User: A glutamate on a helix of my target, the UPF0102 protein HMPREF1862_01152 from Varibaculum, sits beside a patch of nonpolar side chains. How does my nanobody meet it?

Target: MGTKNREIGAAGEALAARMLTESGYQIIERNWRCRFGELDIICRDPQSARLVFAEVKTRTTRQYGGAKRGIGREKYRRLRQLVSLWLSSHPQARAGSGVRIDMIAIDASQGKVPVITHCRGI

Starting nanobody: EVQLVESGGGLVQPGGSLTLSCAASGSSGFIYFMAWYRQAPGKKRELVAGITIFGSTKYMDSVKGRFTISRDNAKNSVYLQMNSLRAEDTAVYYCAAVVLDDNEKPYWGQGTLVTVSS

Predicted structure:
């Protein structure tokens, strides 16, 4: 379960980071970890100046589910907890324009042409 | 392993046009970046034009306005439309591809010769 799934997730995250950069986002940090979990991409939206925490989900099989729009209430709560922890450990980060949690869903189940959906403000 | 097959090279008169094509096969991950490089005798290989999977392009200065790179993501193919060709465009042109899942190691084609001469 470990190495192959991590390689698939890392590839999807790299693609998401490249998409955000090409869209003008400023990447602040990737793969932040603490004992309670992890945050995939922390960046700044060029239009709103908001601090954005982007969760990346990549699917490479035809089993549906995890890349869909919407995050369950429990998962959202967990993400907000991790965001709070990140902010407390980065006091120089400017969050005055607000924070936003995004989801980037990457569907690679139909071969090598990924379909990427960026859900802003979940 | 990704394999790249170039086509479209040949002999053309100054002011003429050529279209280079490159098809990638052998899936190994996301082909993020595809590009054309060229190398003239006695010179270093140089980037001519590149394009990302998202459509962002870059060009060397001497070809801007004359060359256009485009990409068909469904076919993993890249094209270089070369217009207003000049003698200094004579070179072997190489297709390149960068795959994200493969430590971003570039893959190279075998090259196709473009000769601009009267």
């Amino acid at each position: 379960m470990g190495t192959k799934n991590r390689e698939i997730g890392a590839a999807g995250e790299a693609l998401a980071a490249r998409m955000l950069t090409e869209s003008g986002y400023q990447i602040i940090e990737r793969n932040w970890r603490c004992r309670f979990g992890e945050l995939d991409i922390i960046c700044r939206d060029p239009q709103s100046a908001r601090l954005v925490f982007a969760e990346v989900k990549t699917r490479t099989t035809r089993q549906y589910g995890g890349a869909k729009r919407g995050i369950g209430r429990e998962k959202y709560r967990r993400l907000r907890q991790l965001v709070s922890l990140w902010l407390s450990s980065h006091p120089q980060a400017r969050a005055g324009s607000g924070v936003r949690i995004d989801m980037i869903a990457i569907d690679a189940s139909q071969g090598k042409v990924p379909v990427i959906t960026h859900c802003r403000g979940i | 392993e990704v394999q790249l097959v170039e086509s479209g090279g040949g002999l053309v008169q100054p002011g003429g046009s050529l279209t280079l094509s490159c098809a990638a096969s052998g899936s190994s991950g996301f082909i993020y970046f595809m590009a054309w490089y060229r190398q003239a005798p006695g010179k270093k290989r140089e980037l001519v034009a590149g394009i990302t999977i998202f459509g962002s392009t870059k060009y060397m200065d001497s070809v801007k306005g004359r060359f256009t790179i485009s990409r068909d993501n469904a076919k993993n193919s890249v094209y270089l439309q070369m217009n207003s060709l000049r003698a200094e465009d004579t070179a072997v042109y190489y297709c390149a591809a960068v795959v994200l899942d493969d430590n971003e190691k570039p893959y190279w084609g075998q090259g196709t010769l473009v000769t601009v001469s009267s």

Expert: The structures and binding effects that follow, however plausible, are computed rather than measured. Numbering is sequential along each chain, with no antibody scheme.

That glutamate, Glu22, accepts hydrogen bonds from the binder's Tyr32 in CDR1 and Thr52 and Ser56 in CDR2. The binder's Phe30, Phe54 and Leu100 gather around target Leu15, while its Glu104 forms a salt bridge with target Arg18.

User: Does S56Y push the binder's affinity up or down?

Expert: Far down, by prediction. Ser56 offers a small hydroxyl to target Glu22, and with tyrosine there the binder cannot be placed reliably. The ring may be too bulky for this spot.

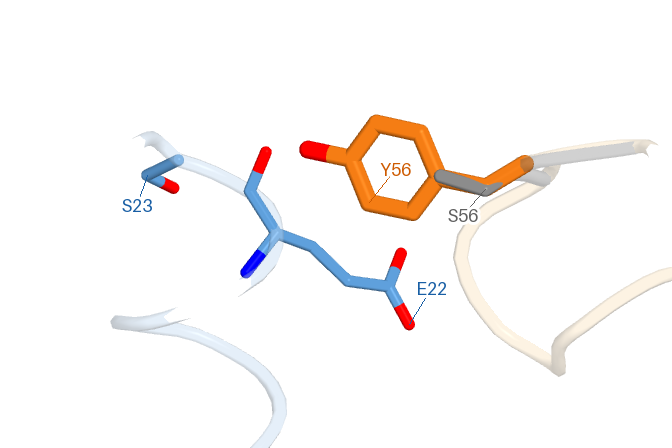
S56Y near target Glu22 and Ser23, with the old side chain gray, the new one orange and target residues blue. In every panel, a dashed line is a polar contact in that particular model; the text counts only contacts that most of the models share.

User: If S56M were made instead, would binding suffer?

Expert: Yes, predicted binding suffers badly. Methionine cannot donate serine's hydrogen bond to target Glu22, and no dependable pose emerges. Size is again a possible cause. The starting nanobody remains the working design.

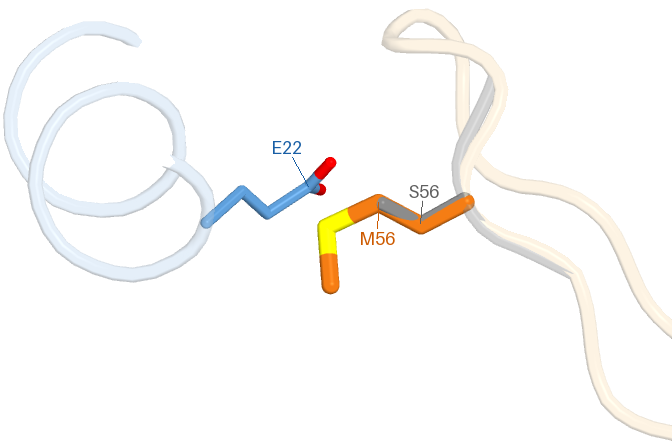
S56M beside target Glu22.

User: Explain what D102S does to binding.

Expert: It enhances predicted binding and enters the working design. Neither aspartate nor serine at this CDR3 position touches the target steadily, but nearby binder Leu100 gains contact with target Arg18. The benefit may come indirectly, from how the loop settles.

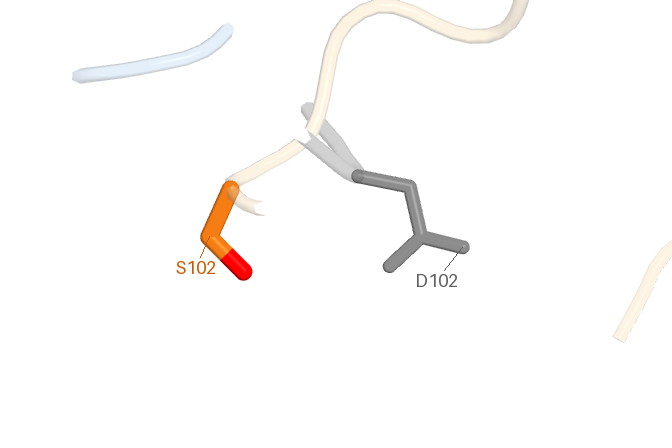
D102S, with no target residue close enough to draw.

User: Briefly, what is the expected effect of F30V+Y32F?

Expert: It is expected to diminish binding greatly. Phe30 normally nestles among target Ala11, Leu15, Ala108 and Pro114, while Tyr32 lies against target Arg18 and hydrogen-bonds to Glu22. This candidate has no reliable pose. It gives up both a ring and a hydroxyl, and either loss could matter.

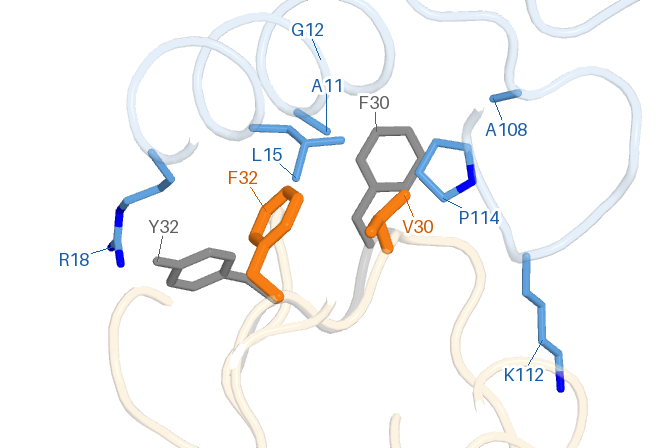
F30V+Y32F with target residues including Ala11, Leu15, Arg18 and Pro114.

User: Which way does F30I+D101S move affinity?

Expert: Sharply down, in the prediction. Asp101 in CDR3 has no steady target contact to lose, whereas isoleucine replaces Phe30's broad ring with a shorter, branched group. That makes position 30 the likelier cause, though the pose is uncertain and the mutations are not separated.

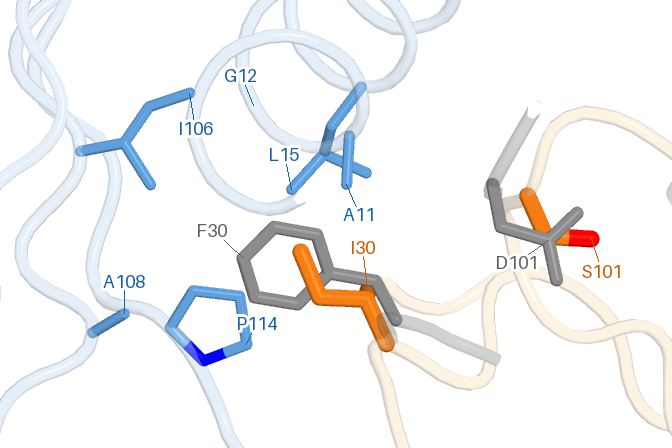
F30I+D101S with target residues including Ala11, Leu15, Ile106 and Pro114.

User: Would binding suffer with Y32R+F54W?

Expert: Yes, the predicted loss is large. Phe54 fits against target Leu15, Arg18, Met19, Glu22 and Ile116, where tryptophan might be crowded. Arginine in place of Tyr32 would bring positive charge close to target Arg18. Without a trustworthy pose, neither mutation can be singled out.

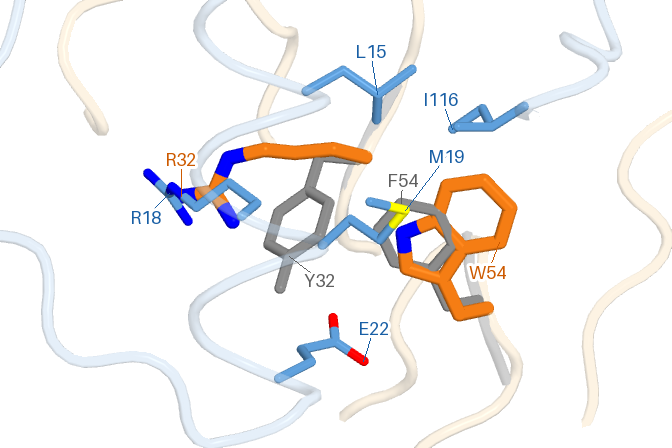
Y32R+F54W with target Leu15, Arg18, Met19, Glu22 and Ile116.

User: What does L100I do to binding?

Expert: It leaves predicted binding about the same. Leucine at this CDR3 position rests on target Ala14, Leu15 and Arg18, and isoleucine trades the Leu15 contact for Ala11. The helix surface seems to accept either nonpolar shape. The working design keeps leucine.

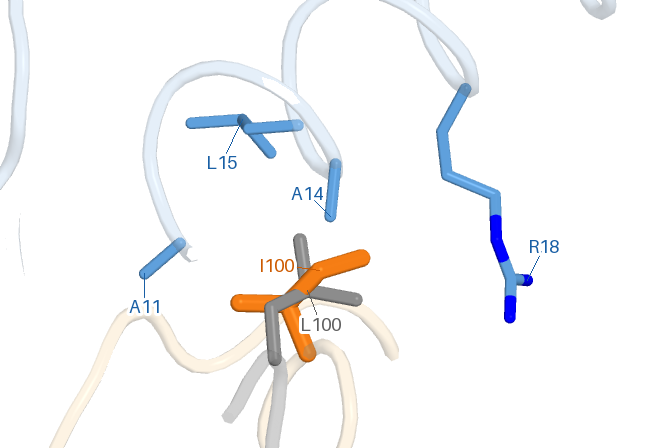
L100I with target Ala11, Ala14, Leu15 and Arg18.

User: In short, what should I expect from P106T?

Expert: It is expected to enhance binding, and it joins D102S in the working design. Neither residue at this CDR3 position makes steady contact with the target, so contacts don't explain the gain. Removing proline's backbone constraint might help the loop.

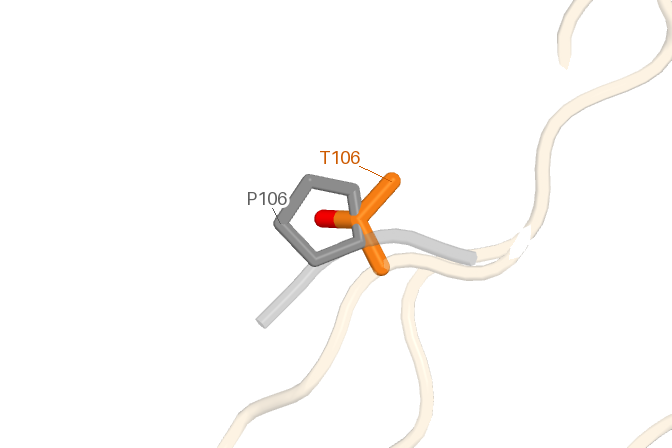
P106T, with no target residue near enough to show.

User: Does E104N raise or lower affinity?

Expert: It lowers predicted affinity. Glu104 in CDR3 pairs with the positive charge of target Arg18, while the shorter, neutral asparagine finds no lasting partner on the target. The lost salt bridge probably accounts for the drop, and glutamate stays.

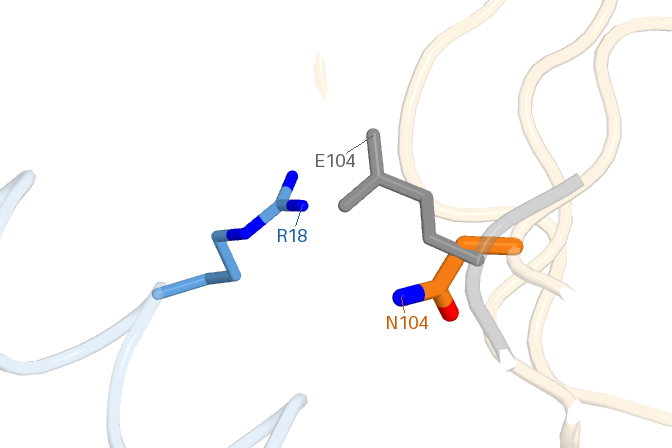
E104N beside target Arg18.

User: If T52S+D101S were made, would binding suffer?

Expert: No, predicted binding actually improves, and both mutations are carried forward. Ser52 keeps threonine's hydrogen bond to target Glu22 without its packing contact, while binder Ser56 loses its own bond to that glutamate. Position 101 only grazes target Glu7, Ala10 and Ala11, before and after. These contacts reveal neither why the pair helps nor which mutation is responsible.

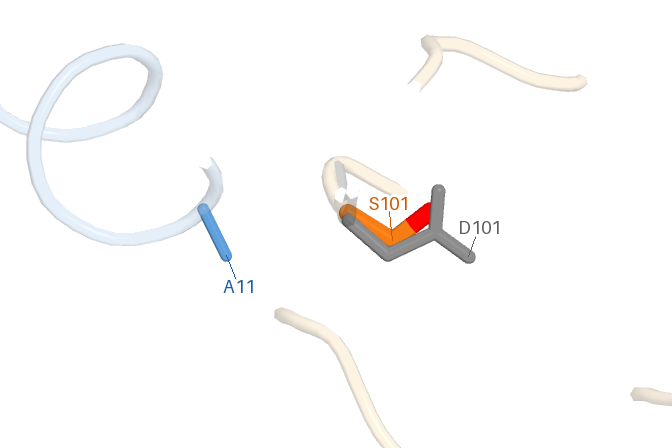
D101S near target Ala11.

User: Explain what S56M does in this working design.

Expert: It severely impairs predicted binding. Ser56 now only brushes target Glu22, yet with methionine the binder adopts a different pose, with Met56 against target Thr60. Since the hydrogen bond is already gone, bulk looks like the better explanation for the trouble at this position.

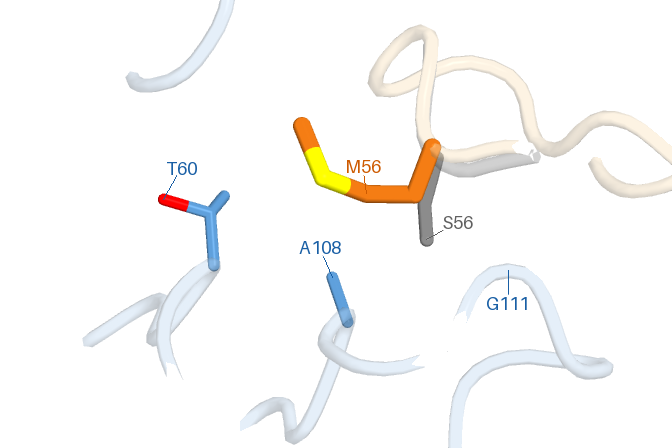
S56M with target Thr60, Ala108 and Gly111.

User: For my report, what is the expected effect of F30T?

Expert: It is expected to weaken binding greatly. Threonine still reaches target Leu15 and Pro114 but loses phenylalanine's contacts with Ala11 and Ala108. Binder Ile53 also comes away from target Pro114. A small, polar side chain seems to leave this nonpolar hollow underfilled.

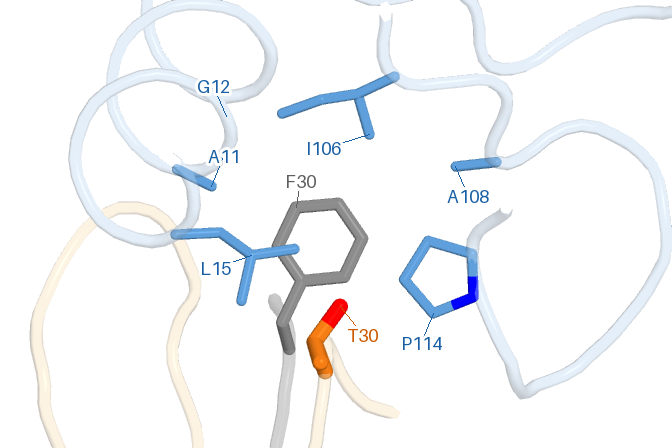
F30T with target residues including Ala11, Leu15, Ala108 and Pro114.

User: Is affinity pushed up or down by L100K?

Expert: Well down, as modelled. In the working design Leu100 covers target Ala14 and Leu15, and the lysine candidate yields no convincing pose. Placing a charge against that nonpolar stretch of helix is probably costly.

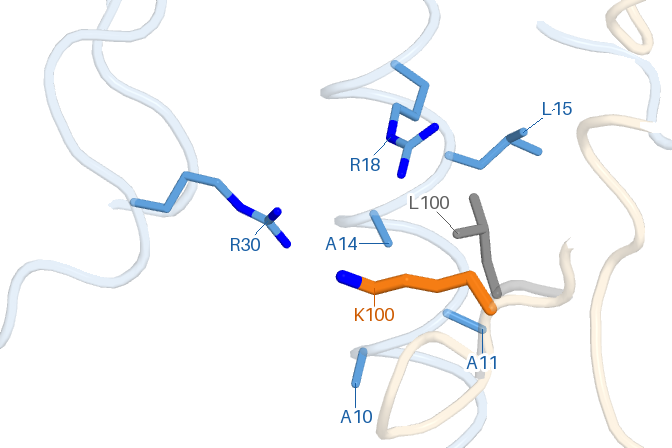
L100K with target residues including Ala11, Ala14, Leu15 and Arg18.

User: Would F30L+Y32N cost any binding?

Expert: Yes, a great deal, according to the prediction. Leucine lacks the flat ring that Phe30 sets between target Leu15 and Pro114, and asparagine may be too short to match Tyr32's reach to target Arg18 and Glu22. The binder's placement is uncertain, so both explanations remain tentative.

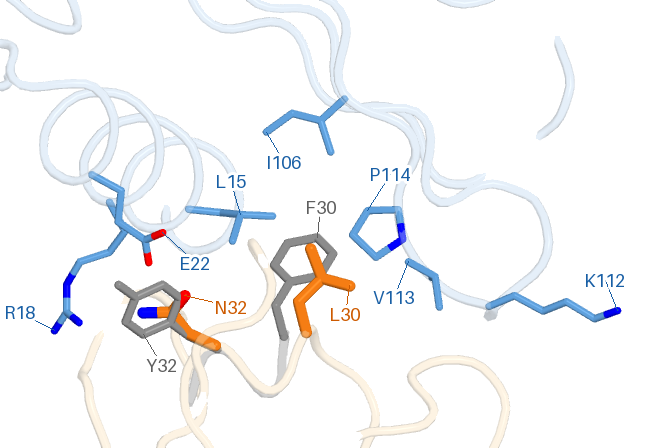
F30L+Y32N with target residues including Leu15, Arg18, Glu22 and Pro114.

User: Tell me what F30W does to binding.

Expert: It impairs predicted binding. Tryptophan retains phenylalanine's contacts with target Ala11, Leu15, Ala108 and Pro114 and adds Gly12 and Ile106, so contacts alone don't explain the decline. The larger ring may fit less comfortably even as it touches more. The working design keeps Phe30.

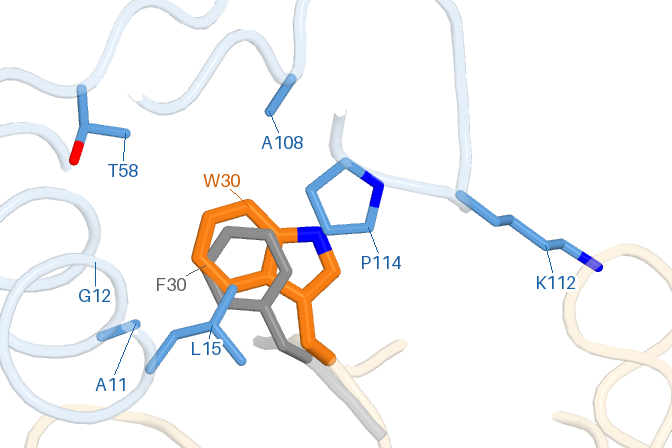
F30W with target residues including Ala11, Gly12, Leu15 and Pro114.

User: What effect is expected from F30W+Y32M?

Expert: Binding is expected to fall steeply. Tryptophan occupies Phe30's hollow and also touches target Gly12. Met32 lies against target Leu15 and Arg18 but loses tyrosine's packing and hydrogen bond with Glu22, and binder Leu100 shifts from target Leu15 to Ala11. The drop exceeds that of F30W alone, suggesting that Tyr32 matters, perhaps through its hydroxyl.

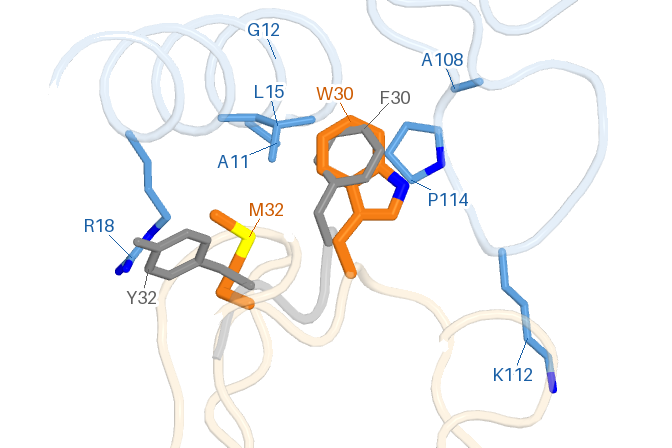
F30W+Y32M with target residues including Ala11, Leu15, Arg18 and Pro114.

User: Which candidate is best overall?

Expert: The one carrying T52S+D101S+D102S+P106T. Its predicted binding is far better than the starting nanobody's, and its interface is modelled with confidence.

Its sequence: EVQLVESGGGLVQPGGSLTLSCAASGSSGFIYFMAWYRQAPGKKRELVAGISIFGSTKYMDSVKGRFTISRDNAKNSVYLQMNSLRAEDTAVYYCAAVVLSSNEKTYWGQGTLVTVSS

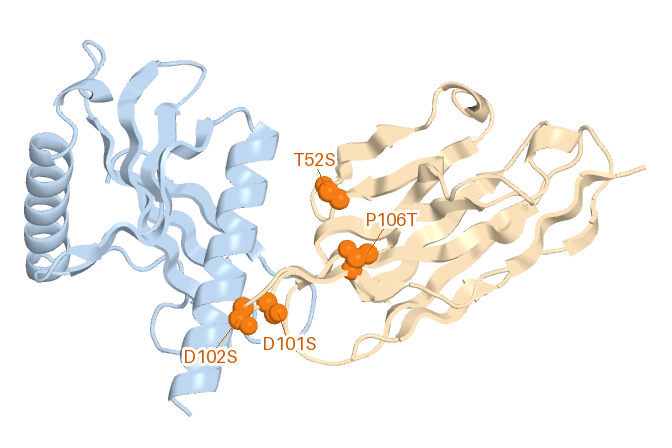
The whole final complex, with the target pale blue, the binder pale orange and side chains that differ from the start as orange spheres.

User: What does this target want from a binder?

Expert: The predictions favor nonpolar cover around target Leu15, with polar partners for Arg18 and Glu22. On the binder, that means phenylalanine at 30, between the target's helix and its loop residues Ala108 and Pro114, and leucine or isoleucine at 100. Phe54 covers target Met19 and Ile116, though no candidate changes it alone. Binder Ile53 and framework Asn73 add contacts with target Pro114 and Val113, respectively.

For the polar side, they favor hydroxyls from binder Tyr32 and Ser52 toward target Glu22, and the negative charge of binder Glu104 opposite target Arg18. They also favor Ser102 and Thr106 in CDR3, despite their lack of steady target contact, while Ser52 and Ser101 are supported only as a pair.

In the binder, the predictions argue against bulk at 56, a smaller or larger side chain at 30, lysine at 100, and giving up the charge at 104 or the tyrosine at 32.